# Reading the interface between a minibinder and pilin

The target is a pilin from Gammaproteobacteria: MAKSQVSRAVSESGSLKTVIEDCLNNGKTTVGEAAGECAIGATGSNILDGAAQSGETLAAGTGVPQVTLANTGAATIVATFGNSASTALKSTPTTVTWTRTTDGTWTCESTAAEKYNSSACPAA

The starting binder has 66 residues: MKKLSPKRKKKMREIEDLFELMKKSEEQFEKNYKDPKKAKEYFEGVKKILYKRIKRLLKELEEEDQ

Predicted complex (target, then binder):
């Protein structure tokens, strides 16, 4: 269960890379719902914790990854396990983090135990 | 008068970016998690990852000076 949930969190958070690339391509470096801000539009996940960042309505018992943008186009996407995630991922705070450098390279790291991680998102 | 190499400038900029991301993430975590204790705990995980990268970049800059 925990291994599949880590893989799912990697996929769910990784899907936000596209909206971030679009925002940066349009010069938007602030996350929010106002004009000129990057609207993330993330869908609530029953294995994540985190409030909506750009006005999305989330179903009860769901959360979304947290996106942060630097003015240069560097970025992070942080998926934090919560709600219906396995106790193996909640007994200690566990995150999946995507990091973007300004040259457009994304890397993924996970604080989950190594046995739950894939090679696409190795242990931190 | 020694010019910064393009490689050194890029690494210094990346370090600055990582500090900016860390500061902004802390503010967003405080806003977006109801429980402040959980927000702090979650942010410590992010901070560990970003500091690891900062430390690696600083070591690489030191090695370039040799």
């Amino acid at each position: 269960m925990a291994k599949s949930q880590v893989s799912r969190a990697v996929s769910e958070s990784g899907s936000l890379k596209t909206v971030i690339e679009d925002c940066l391509n349009n010069g938007k470096t602030t996350v929010g719902e106002a004009a000129g801000e990057c609207a993330i539009g993330a869908t609530g996940s029953n294995i994540l914790d985190g409030a909506a960042q750009s006005g999305e309505t989330l179903a009860a018992g769901t959360g979304v990854p947290q996106v942060t943008l630097a003015n240069t186009g560097a970025a992070t996407i942080v998926a934090t396990f919560g709600n219906s995630a396995s106790t193996a991922l909640k007994s200690t705070p566990t995150t999946v983090t995507w990091t973007r450098t300004t040259d457009g390279t994304w890397t993924c790291e996970s604080t989950a135990a190594e046995k739950y991680n894939s090679s696409a998102c190795p242990a931190a | 008068m020694k010019k910064l190499s393009p490689k050194r400038k890029k690494k210094m900029r990346e370090i600055e970016d990582l500090f900016e991301l860390m500061k902004k993430s802390e503010e967003q975590f405080e806003k977006n998690y109801k429980d402040p204790k959980k927000a702090k705990e979650y942010f410590e995980g992010v901070k560990k990852i970003l500091y690891k990268r900062i430390k690696r970049l600083l070591k690489e800059l030191e090695e370039e000076d040799q």

The site is a pilin sheet rich in threonine and alanine, bordered by loops. Two binder helices and their connecting loop lie across it. All structures and outcomes here are predictions, with no affinity measurements behind them. Each mutant is made from, and compared with, the best design so far, called the reference.

## 1. E20A, K24R, Y33D

In binder helix 1, E20 and K24 hydrogen-bond to the pilin backbone at N71 and L69. The connecting loop's Y33 lies against pilin D49, G50, Q66 and T80.

The mutant comes out far behind in the prediction. R24 keeps its backbone bond, but A20 loses its own, D33 disengages and the binder shifts. Replacing a ring with an acid near pilin D49 may hurt, although the mutations cannot be separated.

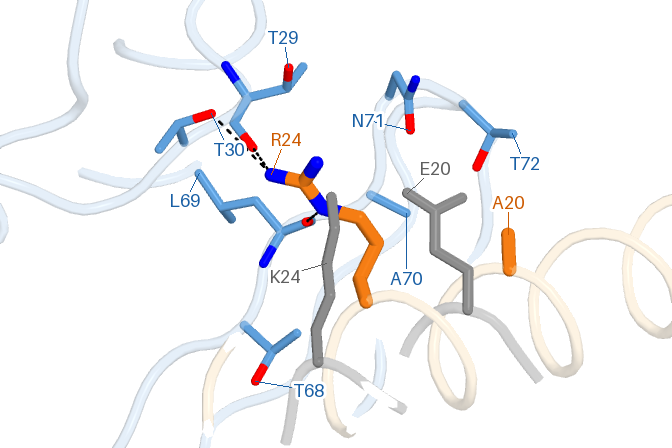
K24R and E20A near pilin L69, A70 and N71, with old side chains gray, new ones orange and target residues blue. Each close-up shows one of several predicted models, with close polar atoms joined by dashes; the description keeps to bonds found in a majority of the models.

## 2. L50N

L50, in binder helix 2, only grazes pilin T76 and T99. Asparagine probably comes out behind in the prediction. It finds no lasting partner on pilin, and may suit the helix less well than leucine.

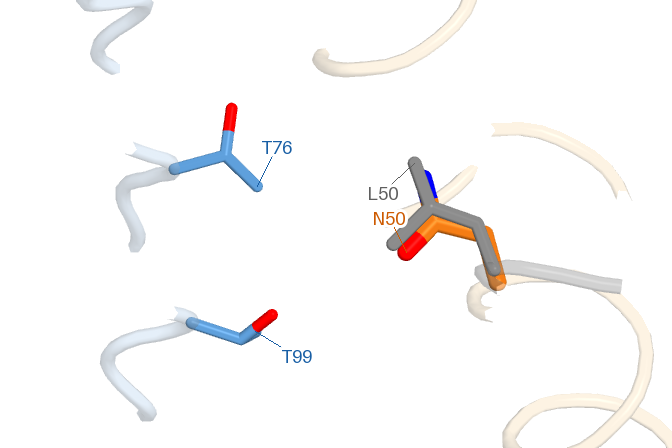
L50N beside pilin T76 and T99.

## 3. E20F, Q28V, Y33G

Binder E20 and Q28 hydrogen-bond to the pilin backbone at N71 and V67, while Y33 covers the patch around pilin T80. Together the mutations are predicted to destabilize the complex.

F20 still rests on pilin A70, but both backbone bonds disappear, V28 makes only glancing contact and G33 leaves the patch bare. Losing the ring is one plausible cause.

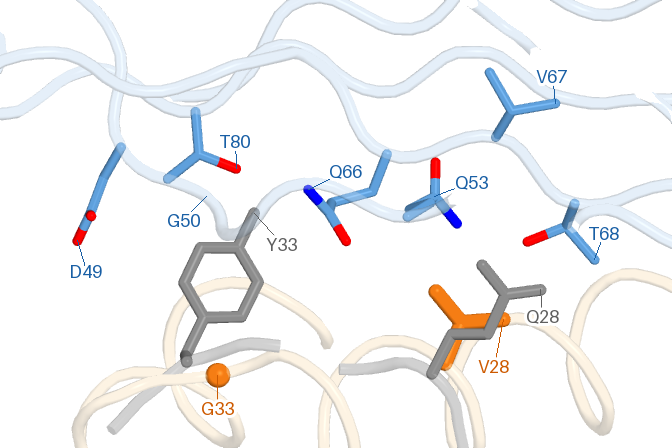
Q28V and Y33G near pilin D49, Q66, V67 and T80.

## 4. R53V

From binder helix 2, R53 hydrogen-bonds to pilin T107. Valine falls behind in the prediction. It merely brushes pilin T99 and T101, suggesting that a short, nonpolar side chain cannot engage these hydroxyl groups.

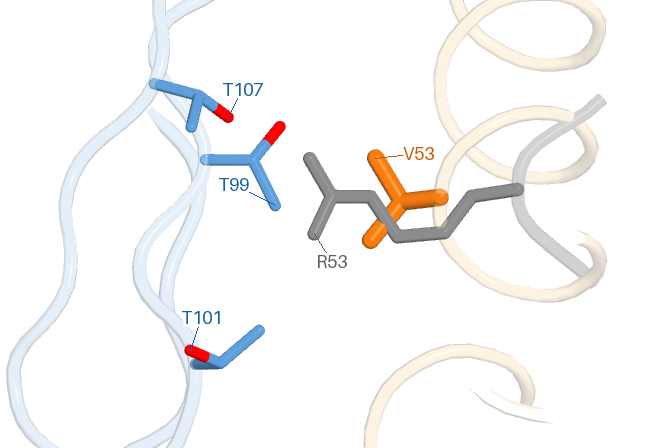
R53V with pilin T99, T101 and T107.

## 5. D17N

D17, in binder helix 1, hydrogen-bonds to pilin T72 and touches A74. The mutation is predicted to destabilize the complex greatly.

N17 keeps the bond but leaves pilin A74, and binder E20 and S25 lose their hydrogen bonds to the target. The charge may help position the helix, though the contacts do not fully explain so large an effect.

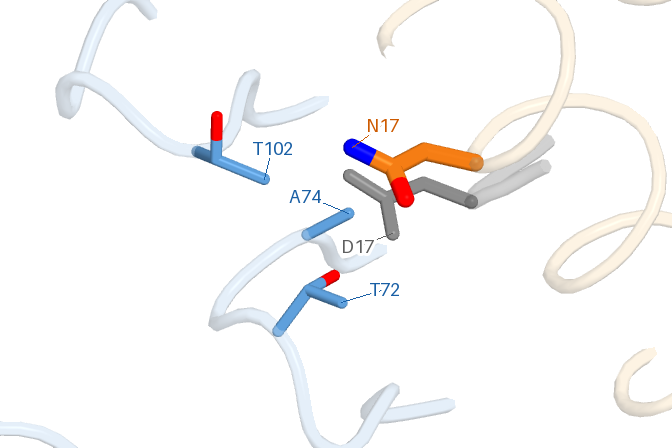
D17N near pilin T72, A74 and T102.

## 6. V46A

V46, in binder helix 2, sits on pilin V78. Alanine comes out behind in the prediction. It still reaches that valine, but binder N32 loses its backbone bond to pilin A51. The smaller side chain probably fills this hydrophobic spot less well.

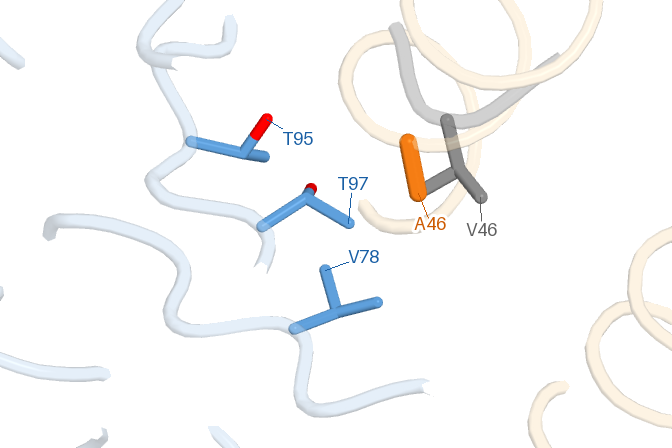
V46A with pilin V78, T95 and T97.

## 7. K24Q, Q28F, V46S

Binder K24 and Q28 bond to the pilin backbone at L69 and V67, and V46 meets pilin V78. This combination is predicted to destabilize the complex severely. No reliable bound arrangement emerges, so the new contacts are unknown. Placing polar serine against a valine could contribute.

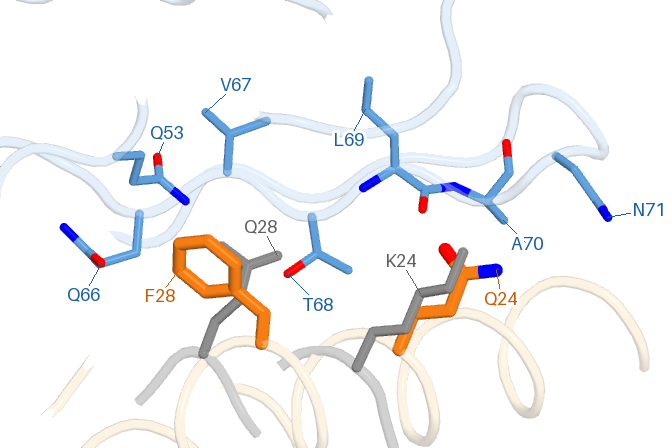
K24Q and Q28F with pilin Q66, V67, T68 and L69.

## 8. E20Q

Binder E20 leans on pilin A70 and bonds to the backbone of N71. The prediction is essentially unchanged, and the reference stays. Glutamine makes both contacts, so the negative charge appears dispensable.

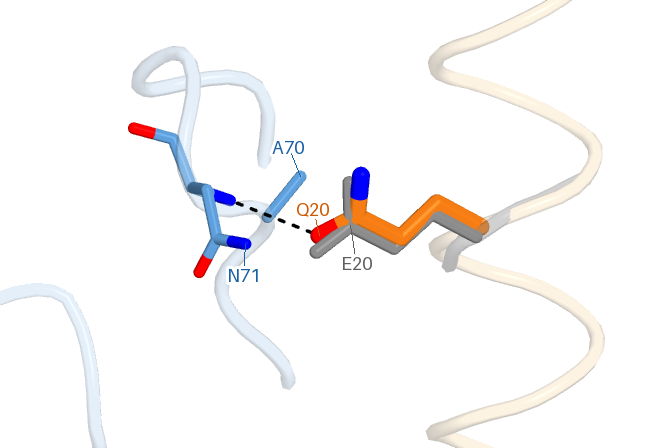
E20Q beside pilin A70 and N71.

## 9. Y42N

Y42, in binder helix 2, hydrogen-bonds to pilin D49 and also lies against T80 and P93. The prediction puts asparagine behind. N42 only skims pilin D49 and T80, probably because it is too short to span the surface the ring covers.

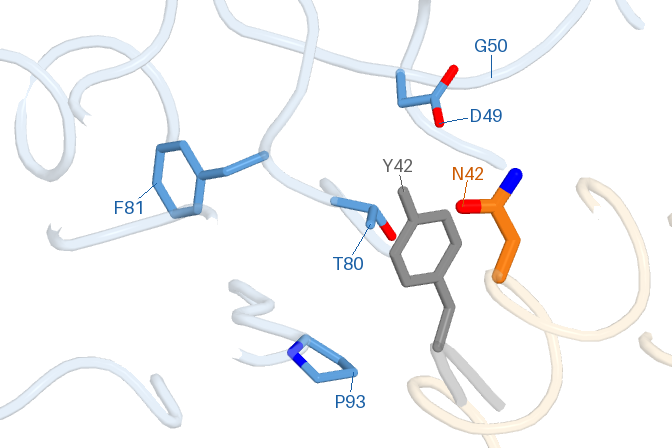
Y42N among pilin D49, T80 and P93.

## 10. I49V

I49, in binder helix 2, contacts pilin E109 and A124. Valine is predicted to stabilize the complex, and this mutant becomes the reference.

V49 rests on pilin T97 and E109, while binder K48 picks up the contact with pilin A124. Removing one carbon may let the helix settle more comfortably onto the sheet.

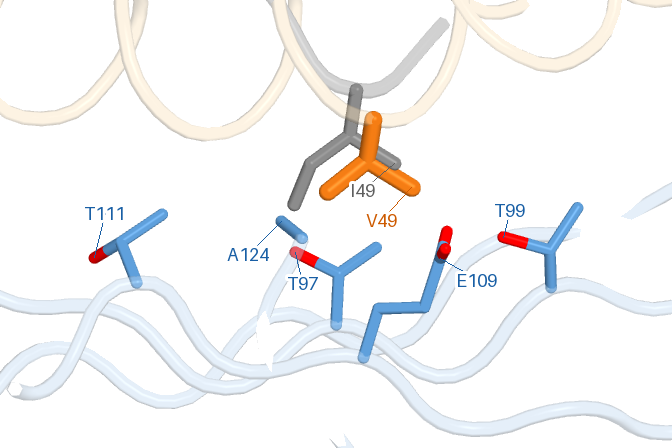
I49V near pilin T97, E109 and A124.

## 11. S5E

S5, near the binder's amino terminus, has no persistent contact with pilin. The mutant comes out level in the prediction and is not kept. Glutamate also stays clear of the target, which likely explains the tie.

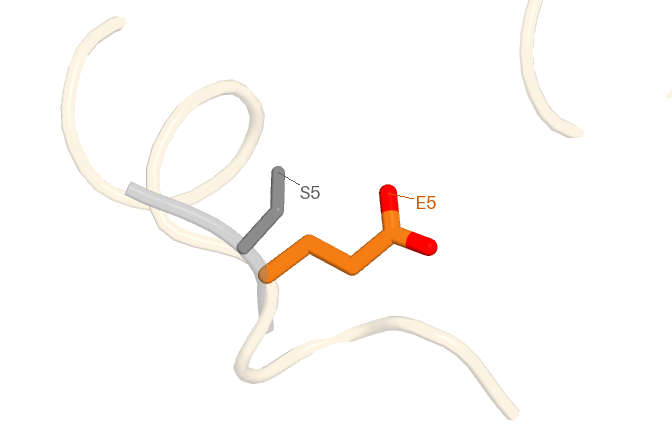
S5E, with no pilin residue close enough to draw.

## 12. L21E, Y33R, L50V

Binder L21 nestles among pilin T68, L69, A70, A74, A75 and T76. Y33 covers the pilin T80 patch, and L50 grazes pilin T76 and T99.

The mutant lands far behind in the prediction, with no dependable placement on the target. Burying a charge at position 21 would be costly, but either accompanying mutation may share the blame.

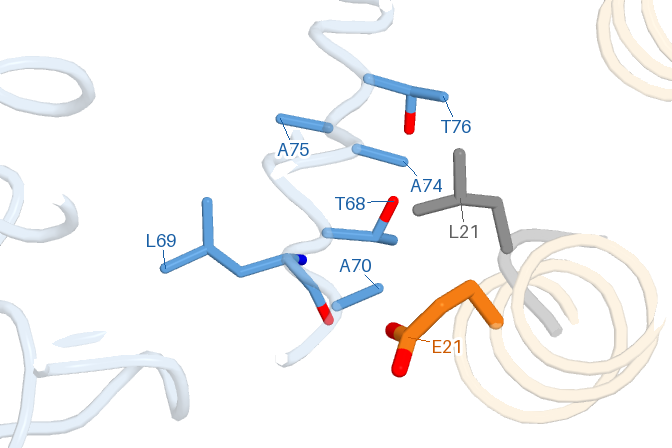
L21E with pilin T68, A70, A74 and A75.

## 13. Q28V

Q28, in binder helix 1, hydrogen-bonds to the backbone of pilin V67. Valine comes out ahead in the prediction and joins I49V in the reference.

V28 trades that bond for packing against pilin Q66, and binder Y33 and Y42 gain hydrogen bonds to pilin D49. A compact side chain seems to fit here. Mutant 3 also carries Q28V, so its setback likely reflects its other mutations or its different background.

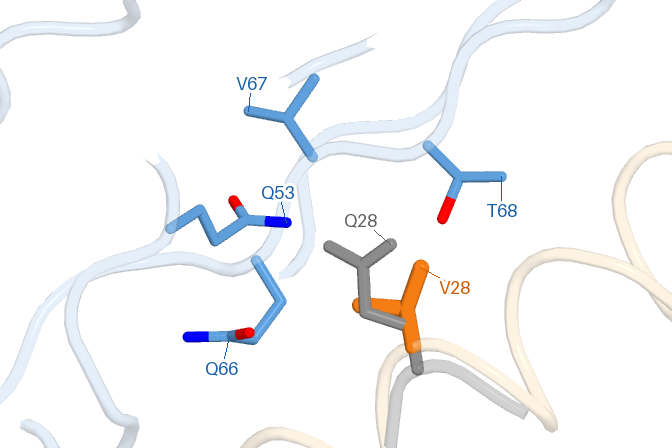
Q28V near pilin Q53, Q66, V67 and T68.

## 14. Y33M

Binder Y33 now touches pilin D49, G50 and Q66, bonding to T80 and the D49 backbone. Methionine is predicted to destabilize the complex. It covers the same residues without either bond. The cost could lie in those bonds or in exchanging a rigid ring for a flexible chain.

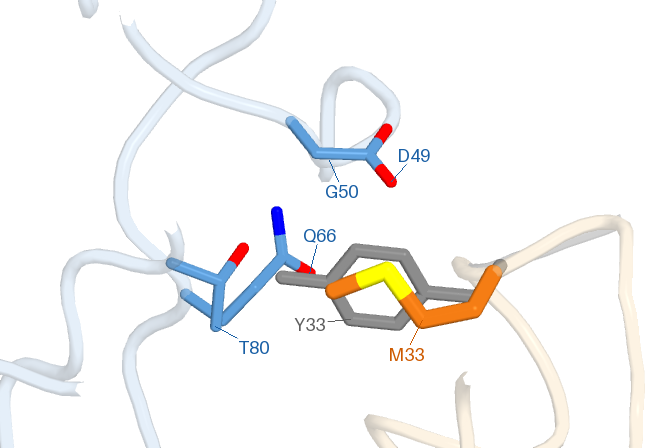
Y33M against pilin D49, G50, Q66 and T80.

## 15. R53Y

Binder R53 now rests on pilin T99, bonds to T107 and forms a salt bridge with E109. Tyrosine comes out behind in the prediction. It preserves both threonine contacts but loses pilin E109, suggesting that a polar link to this glutamate matters.

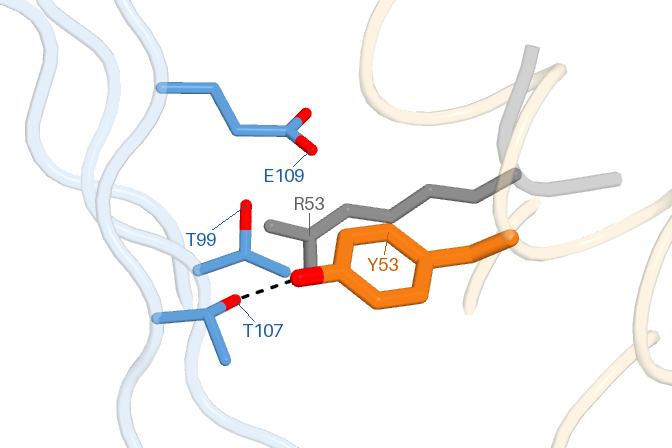
R53Y with pilin T99, T107 and E109.

## 16. Y33F, G45L, R53Q

Binder Y33 bonds to pilin D49 and T80, G45 in helix 2 scarcely reaches pilin T95 and T111, and R53 engages pilin T99, T107 and E109. The trio is predicted to stabilize the complex, and all three enter the reference.

F33 covers the same patch without hydrogen bonds, hinting that the ring is what methionine lacks. L45 adds packing against pilin P93, T94 and T95, and leucine generally favors a helix more than glycine does. Binder Q53 hydrogen-bonds to pilin T99 and E109. No mutation is tested alone, so the gain belongs to the set.

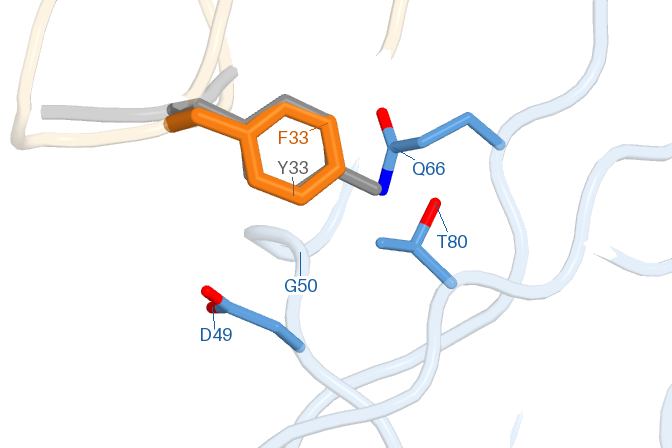
Y33F against pilin D49, G50, Q66 and T80.

## 17. K10R

K10, in binder helix 1, forms a salt bridge with pilin D103. Arginine leaves the prediction about the same and is not adopted. R10 holds no target contact, so this peripheral bridge seems to contribute little.

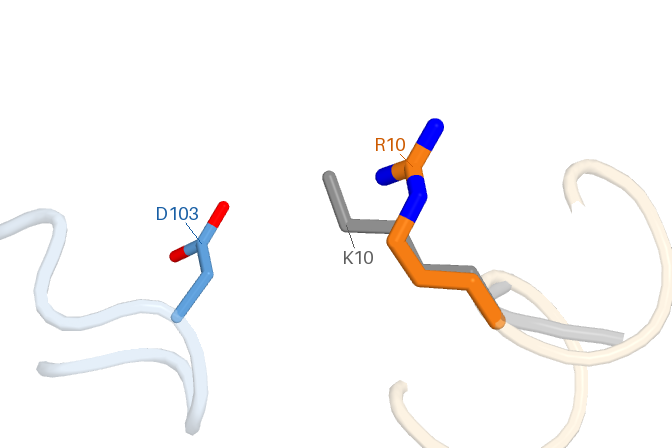
K10R near pilin D103.

## What this pilin asks of a binder

Mutant 16 is the best design and comes out far ahead of the start in the prediction. It carries Q28V, Y33F, G45L, I49V and R53Q.

Its sequence is: MKKLSPKRKKKMREIEDLFELMKKSEEVFEKNFKDPKKAKEYFELVKKVLYKQIKRLLKELEEEDQ

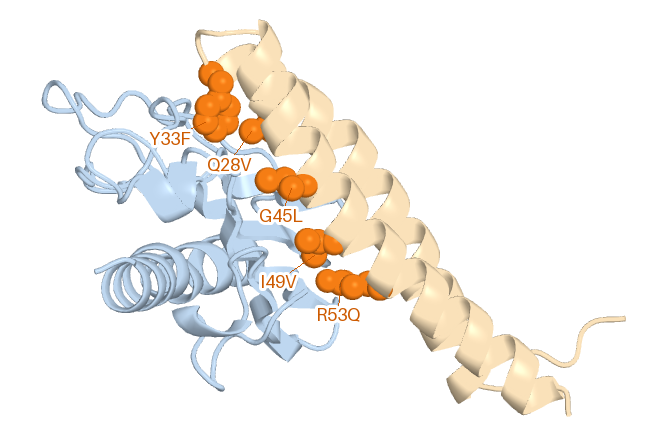
The final complex, with pilin pale blue, the binder pale orange and side chains that differ from the start as orange spheres.

Along binder helix 1, the predictions favor leucine at 21 on the alanine-rich patch, aspartate at 17 beside pilin T72, and compact valine at 28 against pilin Q66. Binder E20, K24, S25 and N32 supply hydrogen bonds, with glutamine serving equally at 20. In the connecting loop, they favor an aromatic ring at 33.

Along helix 2, they favor tyrosine at 42 and valines at 46 and 49, with V46 joining binder F29 on pilin V78. Leucine at 45 and a polar side chain at 53 that reaches pilin E109 belong to the best combination.

The predictions argue against neutralizing binder D17, shrinking Y42 or V46, removing the ring at 33, or placing valine or tyrosine at 53. More tentatively, they also disfavor charged or polar replacements for the leucines at 21 and 50.